# Substitutions at the interface of an antibody Fv with a Paracoccus antidote protein

The site on the putative addiction module antidote protein from Paracoccus posed a problem of mixed chemistry. Its helices and loops placed hydrophobic side chains beside acidic and basic ones, so a binder had to cover nonpolar surface while accommodating both kinds of charge. All structures and outcomes described here were computed predictions, untested by experiment.

Target sequence: MTIDTTPSAAAKCLGDPEAHAVLLRDALQTGDAGFIAQTLGEIVRARGVSQVARDAGLSREALYRVLSATGNPKLSTLLGVTKALNIRLEASAIPPE

Starting antibody Fv: VH: EVQLVQSGGDLVQPGGSLRLSCAVSGFNFSKSRMTWVRQAPGRGLEWVSLILTPRVIVYADSVKGRFTISRDNSKNTLYLQMNSLRVEDTAVYYCARISPFLGDGGAIHYWGQGTLVTVSS VL: DIQMTQSPSALSASVGDRVTITCQASQDNDGALNWYQQKPGKAPKLLIYDASNLQTGVPSRFSGGGSGTDFTFTISSLQPEDIATYYCHQNLGFIHTFGQGTKVELK

Structure prediction before any mutation:
Amino acid sequence: MTIDTTPSAAAKCLGDPEAHAVLLRDALQTGDAGFIAQTLGEIVRARGVSQVARDAGLSREALYRVLSATGNPKLSTLLGVTKALNIRLEASAIPPE
Amino acid sequence: EVQLVQSGGDLVQPGGSLRLSCAVSGFNFSKSRMTWVRQAPGRGLEWVSLILTPRVIVYADSVKGRFTISRDNSKNTLYLQMNSLRVEDTAVYYCARISPFLGDGGAIHYWGQGTLVTVSS
Amino acid sequence: DIQMTQSPSALSASVGDRVTITCQASQDNDGALNWYQQKPGKAPKLLIYDASNLQTGVPSRFSGGGSGTDFTFTISSLQPEDIATYYCHQNLGFIHTFGQGTKVELK
Repeated sequence: MTIDTTPSAAAKCLGDPEAHAVLLRDALQTGDAGFIAQTLGEIVRARGVSQVARDAGLSREALYRVLSATGNPKLSTLLGVTKALNIRLEASAIPPE
Repeated sequence: EVQLVQSGGDLVQPGGSLRLSCAVSGFNFSKSRMTWVRQAPGRGLEWVSLILTPRVIVYADSVKGRFTISRDNSKNTLYLQMNSLRVEDTAVYYCARISPFLGDGGAIHYWGQGTLVTVSS
Repeated sequence: DIQMTQSPSALSASVGDRVTITCQASQDNDGALNWYQQKPGKAPKLLIYDASNLQTGVPSRFSGGGSGTDFTFTISSLQPEDIATYYCHQNLGFIHTFGQGTKVELK
């Protein structure tokens, strides 16, 4: 499995789980809840909405609502969905400005 | 009012280069997924490229290695750098905004007016 | 990549006729299928998203349906202003593919 993260000439990031993790990491760095929710929703759809909903203990309708650009998913939803996607969330320090 | 105003179309020879621009207003550009779609004269629509993040970009196989999508959020402008142009790249090029995924289907609701690129000897 | 086969490539119909266009995906796309109308010299206009949802401001005579790999687009009663080319589009997995289009003309 190979991840391509080159900014301006990147390879396709389709069904590759590592590419999904890179995409989510980039979204998280924005600090924008709507952008993060939308990005997670795109990944969920690429993996299968019904399967992820089942594994996360949510209805398909609930996922549509909370993982949109205007959504604000609960922390428990974020954790349940990322677990269903086999994505581990980790924290790292950022340098002071 | 949402606007996507395109520029940069021209007549170029095979092997040449051209950069298309798409200046946007009326929505938050930095938080939007942007794409390019083209249409050869008398032909159907063909997706060209999508920029998800600066590090995650997707290209159609027909343009990989020759085209580069990029964006400048400070200028609200999307770019398509086209190199090693071929006659087959002759088309009207549309910039467009991808709608949010799960809630809006990831469809393309907002389109630019289109700009013609002609590649011929 | 998911390929889209749209049919027919062209059709003629009278005002008031029911028009049906089909689109077949090479694999299940989880309903990530959209329909567009395009008139000459204009950008495409989104009509239907996610197989069956009508875009805001689009007349109710337009509808979509289907699932899995087989999708349909219907104009329940053709109007003169509906003369256009129609495209299906799939966007699952960050890849976008359009059908080849269906030109709808008045008989």

Numbering is sequential along each chain. Binder residues are labelled heavy or light, and all others belong to the target.

In the starting model, heavy K31, R33 and R55 formed salt bridges with target D32, E42 and D26, respectively, while light D30 and D50 paired with target R60 and R45. Heavy V56 and light F94 met a nonpolar patch around target L23, and heavy L102 lay against another around target Y64 and L67.

## 1. Heavy V58G

Heavy V58G ranked better than the starting design and was carried forward. The CDR-H2 valine had only grazed target C13, and glycine made similarly marginal contact with L14. Farther away, heavy F101 gained packing against target Y64, and heavy L102 exchanged target G41 for S68. Removing a branched side chain may have let the loops settle differently, but the local contacts did not explain the gain.

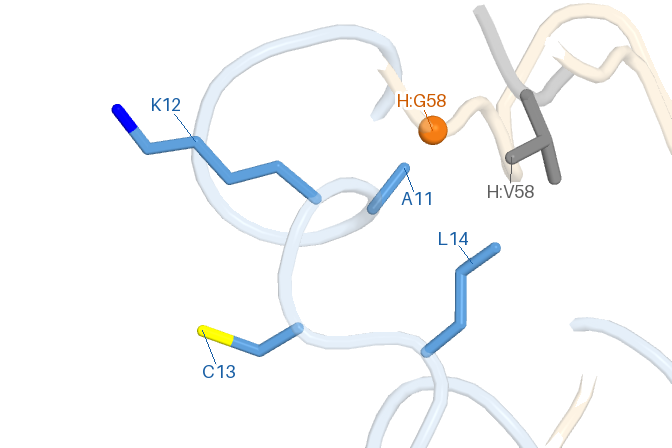
Heavy V58G near target C13 and L14, with the old side chain in gray, the new residue in orange and target residues in blue. The close-ups each come from a single predicted structure, whose polar contacts are dashed; the text goes by what most predictions agree on, which may be fewer bonds.

## 2. Heavy G58N + light N91Q

Predicted binding was reduced by heavy G58N + light N91Q, and the pair was discarded. The new asparagine reached target T5, while the CDR-L3 glutamine brushed R45 from a position that had lacked steady contact. The binder shifted, and heavy F101 lost its packing against target E42, R45 and Y64. That loss may have outweighed the new contacts, though neither substitution was tested alone.

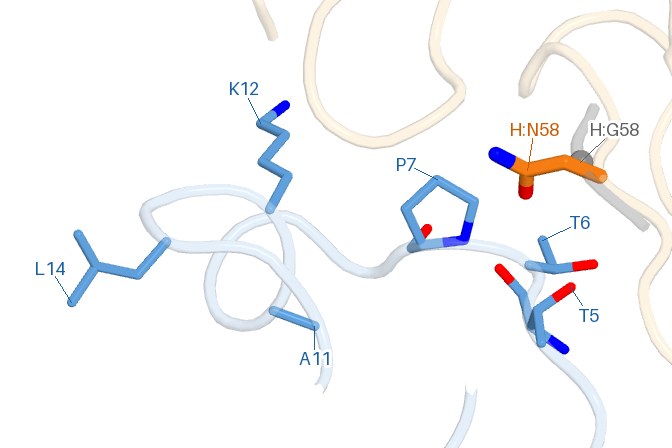
Heavy G58N with nearby target residues, including T5, P7 and L14.

## 3. Heavy L50I

Heavy L50I was predicted to be neutral and was not retained. Both isomers made only glancing contact with target L14, so moving the branch point of this CDR-H2 side chain probably altered little.

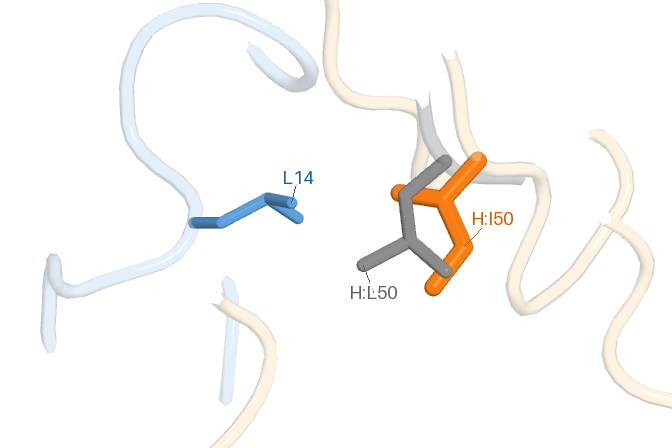
Heavy L50I beside target L14.

## 4. Light A32R

With light A32R, the modelled interaction got far weaker, and alanine stayed. This CDR-L1 residue had scarcely reached target R45. Arginine pressed against it and brought like charges together, making repulsion the likely cause. Heavy F101 also lost its packing against target Y64.

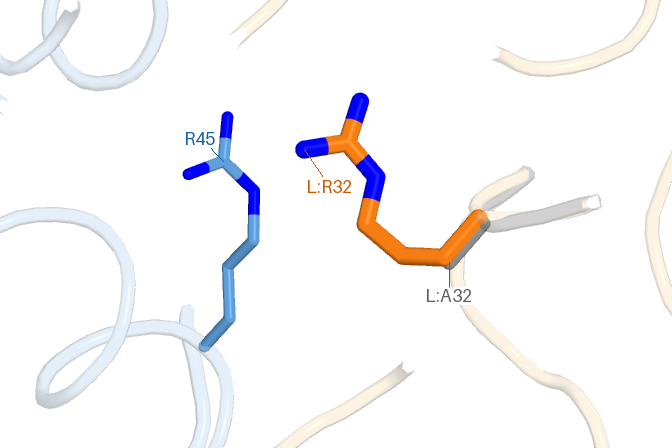
Light A32R beside target R45, with the old binder superimposed on the new pose.

## 5. Light A32I

Light A32I improved predicted binding and joined heavy V58G in the best design so far. Isoleucine packed against target R45 more fully than alanine had, presumably using the nonpolar part of that side chain without adding a positive charge. The pose shifted, and heavy F101 traded packing against target E42 and R45 for Q38 and A69, gaining a backbone hydrogen bond to R45.

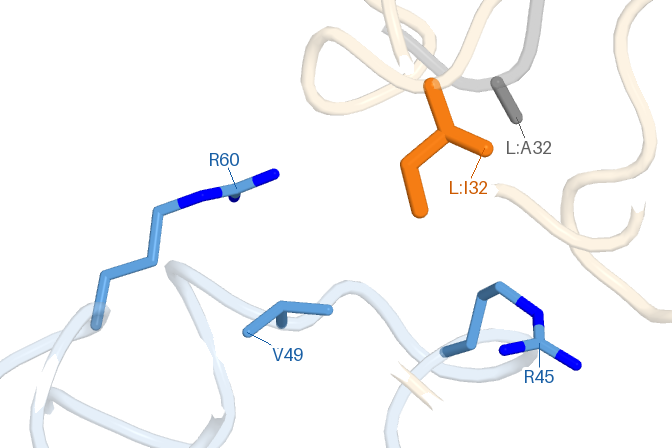
Light A32I with target R45, V49 and R60.

## 6. Light F94L

Light F94L ranked far worse and was rejected. The CDR-L3 phenylalanine had nestled among target L14, H20, L23, E42 and A46, whereas leucine merely skimmed H20. The binder moved, and heavy F101 lost its packing against target Q38 and A69. Hydrophobic character alone appeared insufficient here, probably because leucine lacked the reach and breadth of the ring.

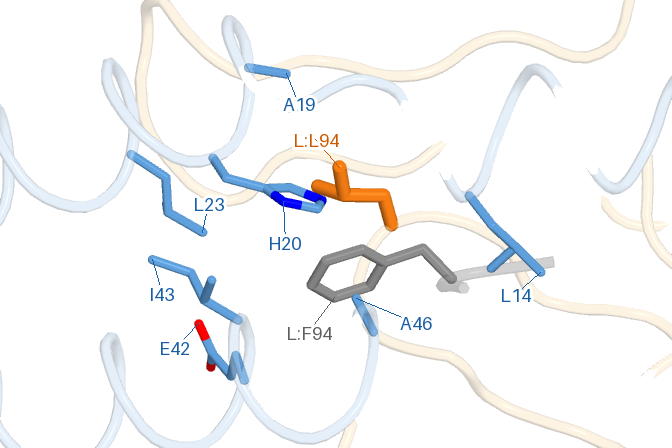
Light F94L with surrounding target residues, including L14, H20, L23, E42 and A46.

## 7. Heavy R55S + heavy L102P

Heavy R55S + heavy L102P left predicted binding essentially unchanged, and neither was kept. In CDR-H2, serine gave up the salt bridge to target D26 but also removed a positive charge near R25. In CDR-H3, proline retained target Y64 and added S68, while losing G41, R45 and L67. Neighbouring heavy F101 moved onto target G41, E42 and R45, so the losses in both loops may have been offset.

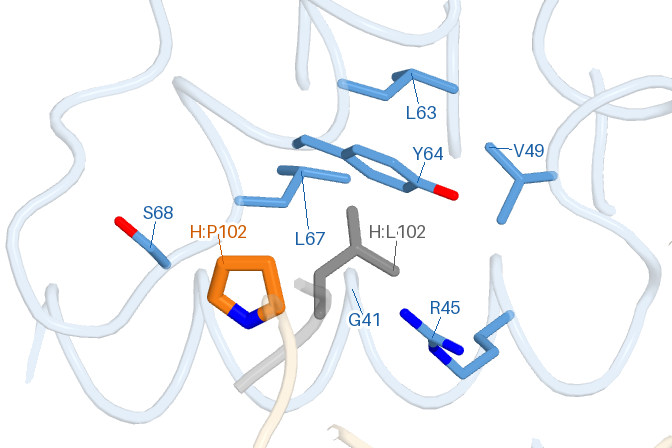
Heavy L102P with nearby target residues, including G41, R45, Y64, L67 and S68.

## 8. Light G93S

Light G93S ranked about level with the best design so far, which remained in place. Glycine and serine both hydrogen-bonded through the main chain to the backbone of target A46. Because this CDR-L3 contact needed no side chain, a small addition was apparently tolerated.

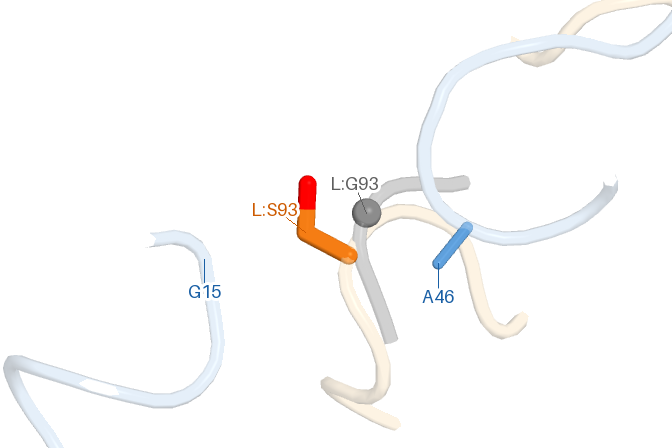
Light G93S with target G15 and A46.

## 9. Heavy K31R + heavy F101W

Heavy K31R + heavy F101W was predicted to be beneficial, and both substitutions were carried forward. In CDR-H1, arginine preserved the salt bridge to target D32 and the packing against F35, adding contact with T30 and a backbone hydrogen bond to Q38. In CDR-H3, tryptophan kept the contacts with target Q38, R45 and A69, and its larger ring system extended over G34, A37, L67 and S68. Broader coverage plausibly explained the gain, but the step did not separate the two contributions.

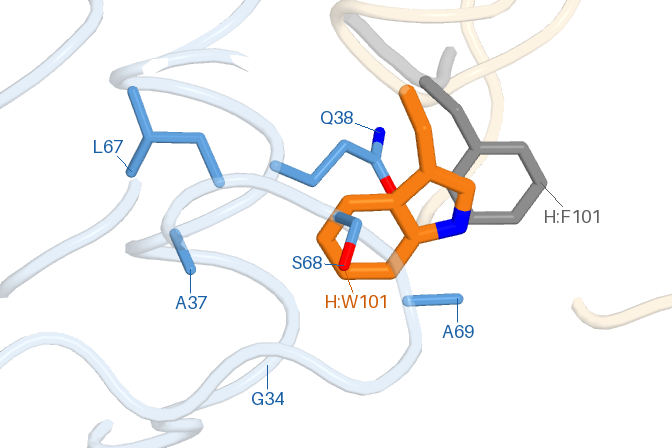
Heavy F101W with target G34, A37, Q38, L67, S68 and A69.

## 10. Heavy R55Y + light G93P

Predicted binding fell sharply with heavy R55Y + light G93P, and the pair was dropped. Tyrosine lay against target V22 and D26 but could not replace the salt bridge. Proline, which has no backbone amide hydrogen, lost the bond to target A46 and rested against R45. The pose changed, and the hydrogen bond from heavy T53 to target D26 disappeared. Loss of the salt bridge had been tolerated in step 7, which cast suspicion on proline without excluding a cost from the bulky tyrosine.

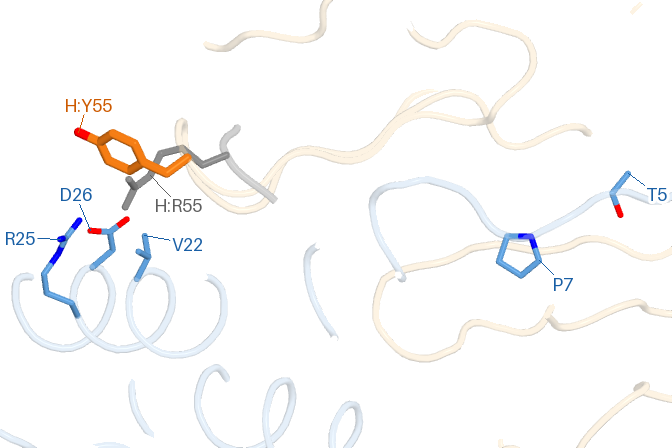
Heavy R55Y with nearby target residues, including V22, R25 and D26.

## 11. Light D30F

Light D30F was predicted to be strongly deleterious, so aspartate was retained. It had linked CDR-L1 to the target through a salt bridge with R60 and hydrogen bonds involving V49, S50 and R60. Phenylalanine kept only the packing against G48, and in the shifted pose heavy W101 lost target A37 and Q38. A nonpolar ring was apparently no replacement for a carboxylate in this polar network.

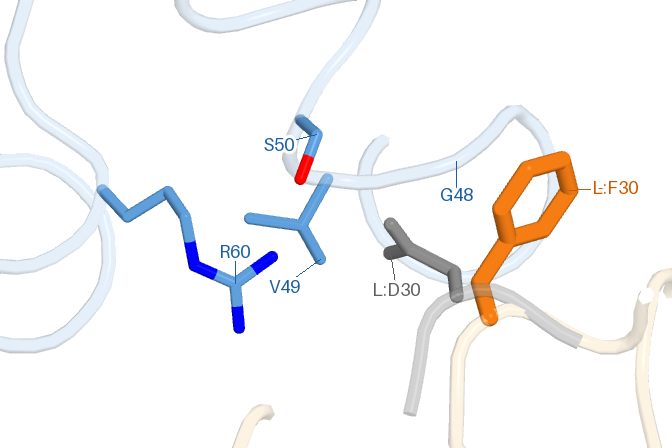
Light D30F with target G48, V49, S50 and R60.

## 12. Heavy R31Y + heavy L102S

The modelled interaction got weaker with heavy R31Y + heavy L102S, and neither was adopted. Tyrosine replaced the salt bridge to target D32 with a hydrogen bond and packing. Leucine had covered target G41, V44, R45, L63, Y64 and L67, whereas the small, polar serine only grazed Y64 and S68. The binder also shifted. Lost charge pairing, lost hydrophobic burial or both could have been responsible.

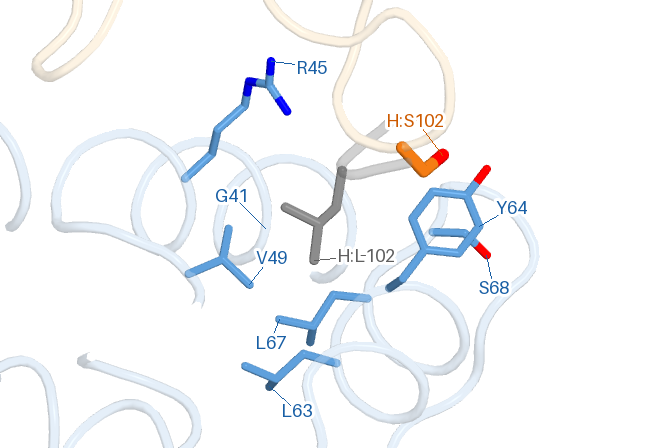
Heavy L102S with nearby target residues, including G41, R45, L63, Y64 and L67.

## 13. Heavy S99T

Heavy S99T made no appreciable difference to the ranking and was set aside. Either residue at this CDR-H3 position hardly reached target R45, suggesting that the extra methyl group had little to engage. The backbone hydrogen bond from heavy R31 to target Q38 vanished without evident cost.

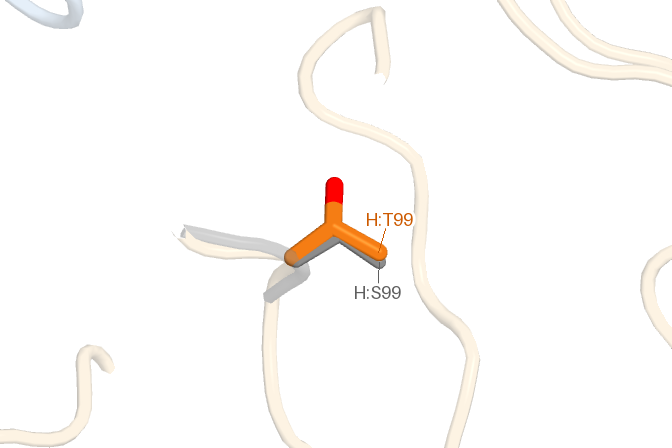
Heavy S99T, with no target residue close enough to be drawn.

## 14. Heavy V56A

Heavy V56A ranked worse than the best design so far and was not kept. The CDR-H2 valine had packed against target V22 and L23, while alanine made only faint contact with L14 and L23. The binder shifted, and heavy T53 lost its hydrogen bond to target D26. The extra nonpolar bulk of valine probably helped seat the loop against this helix.

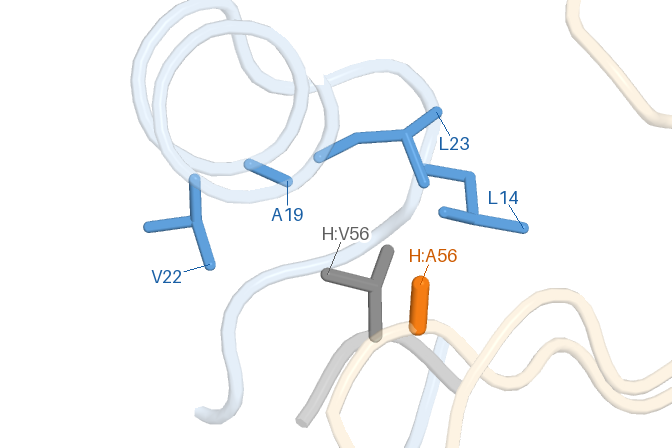
Heavy V56A with target L14, A19, V22 and L23.

## 15. Heavy P54D + light L92F

Heavy P54D + light L92F was predicted to be neutral and was not carried forward. Neither proline nor aspartate at this CDR-H2 position touched the target consistently. In CDR-L3, phenylalanine packed against target R47 and G48, where leucine had only brushed the surface, but the added contact brought the pair no net gain.

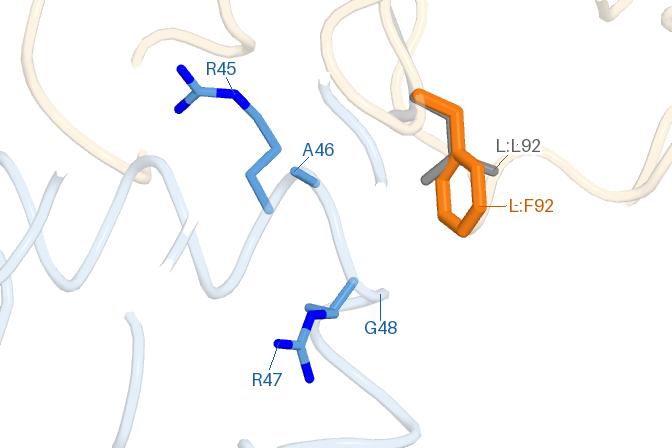
Light L92F with target R45, A46, R47 and G48.

## The final design and the target's preferences

The best design overall emerged from step 9 and carried heavy K31R + heavy V58G + heavy F101W + light A32I. It ranked far better than the start, and its interface was predicted with confidence.

Final sequence: VH: EVQLVQSGGDLVQPGGSLRLSCAVSGFNFSRSRMTWVRQAPGRGLEWVSLILTPRVIGYADSVKGRFTISRDNSKNTLYLQMNSLRVEDTAVYYCARISPWLGDGGAIHYWGQGTLVTVSS VL: DIQMTQSPSALSASVGDRVTITCQASQDNDGILNWYQQKPGKAPKLLIYDASNLQTGVPSRFSGGGSGTDFTFTISSLQPEDIATYYCHQNLGFIHTFGQGTKVELK

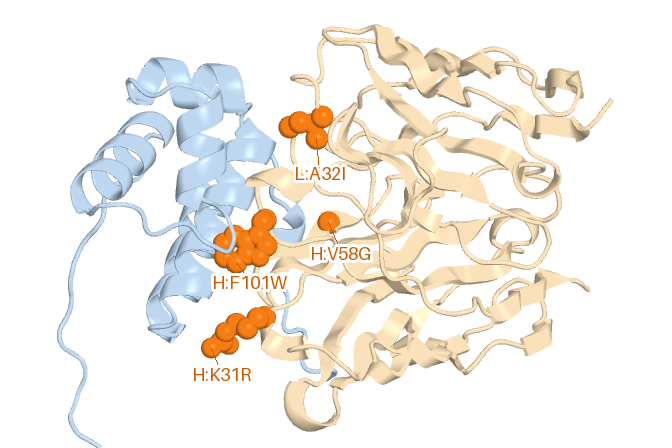
The final complex, with the target in pale blue, the binder in pale orange and side chains that differ from the start as orange spheres.

The predictions favored nonpolar side chains large enough to cover their patches: phenylalanine at light 94 among target L14, H20 and L23, valine at heavy 56 against target V22 and L23, and isoleucine at light 32 beside target R45. Tryptophan at heavy 101 and arginine at heavy 31 were favored as a pair, and glycine was the best residue tried at heavy 58. Leucine at heavy 102 covered the patch around target Y64, although proline was tolerated in one combination.

Among polar contacts, the clearest predicted preference was for aspartate at light 30, facing target S50 and R60. The final model also paired heavy R31, R33 and R55 with target D32, E42 and D26, and bonded the backbone of light G93 to target A46. The predictions argued against a positive charge at light 32, a nonpolar ring at light 30, and smaller side chains at light 94 or heavy 56. Proline at light 93, serine at heavy 102 and tyrosine at heavy 31 or 55 were disfavored less certainly, because each appeared only alongside another substitution.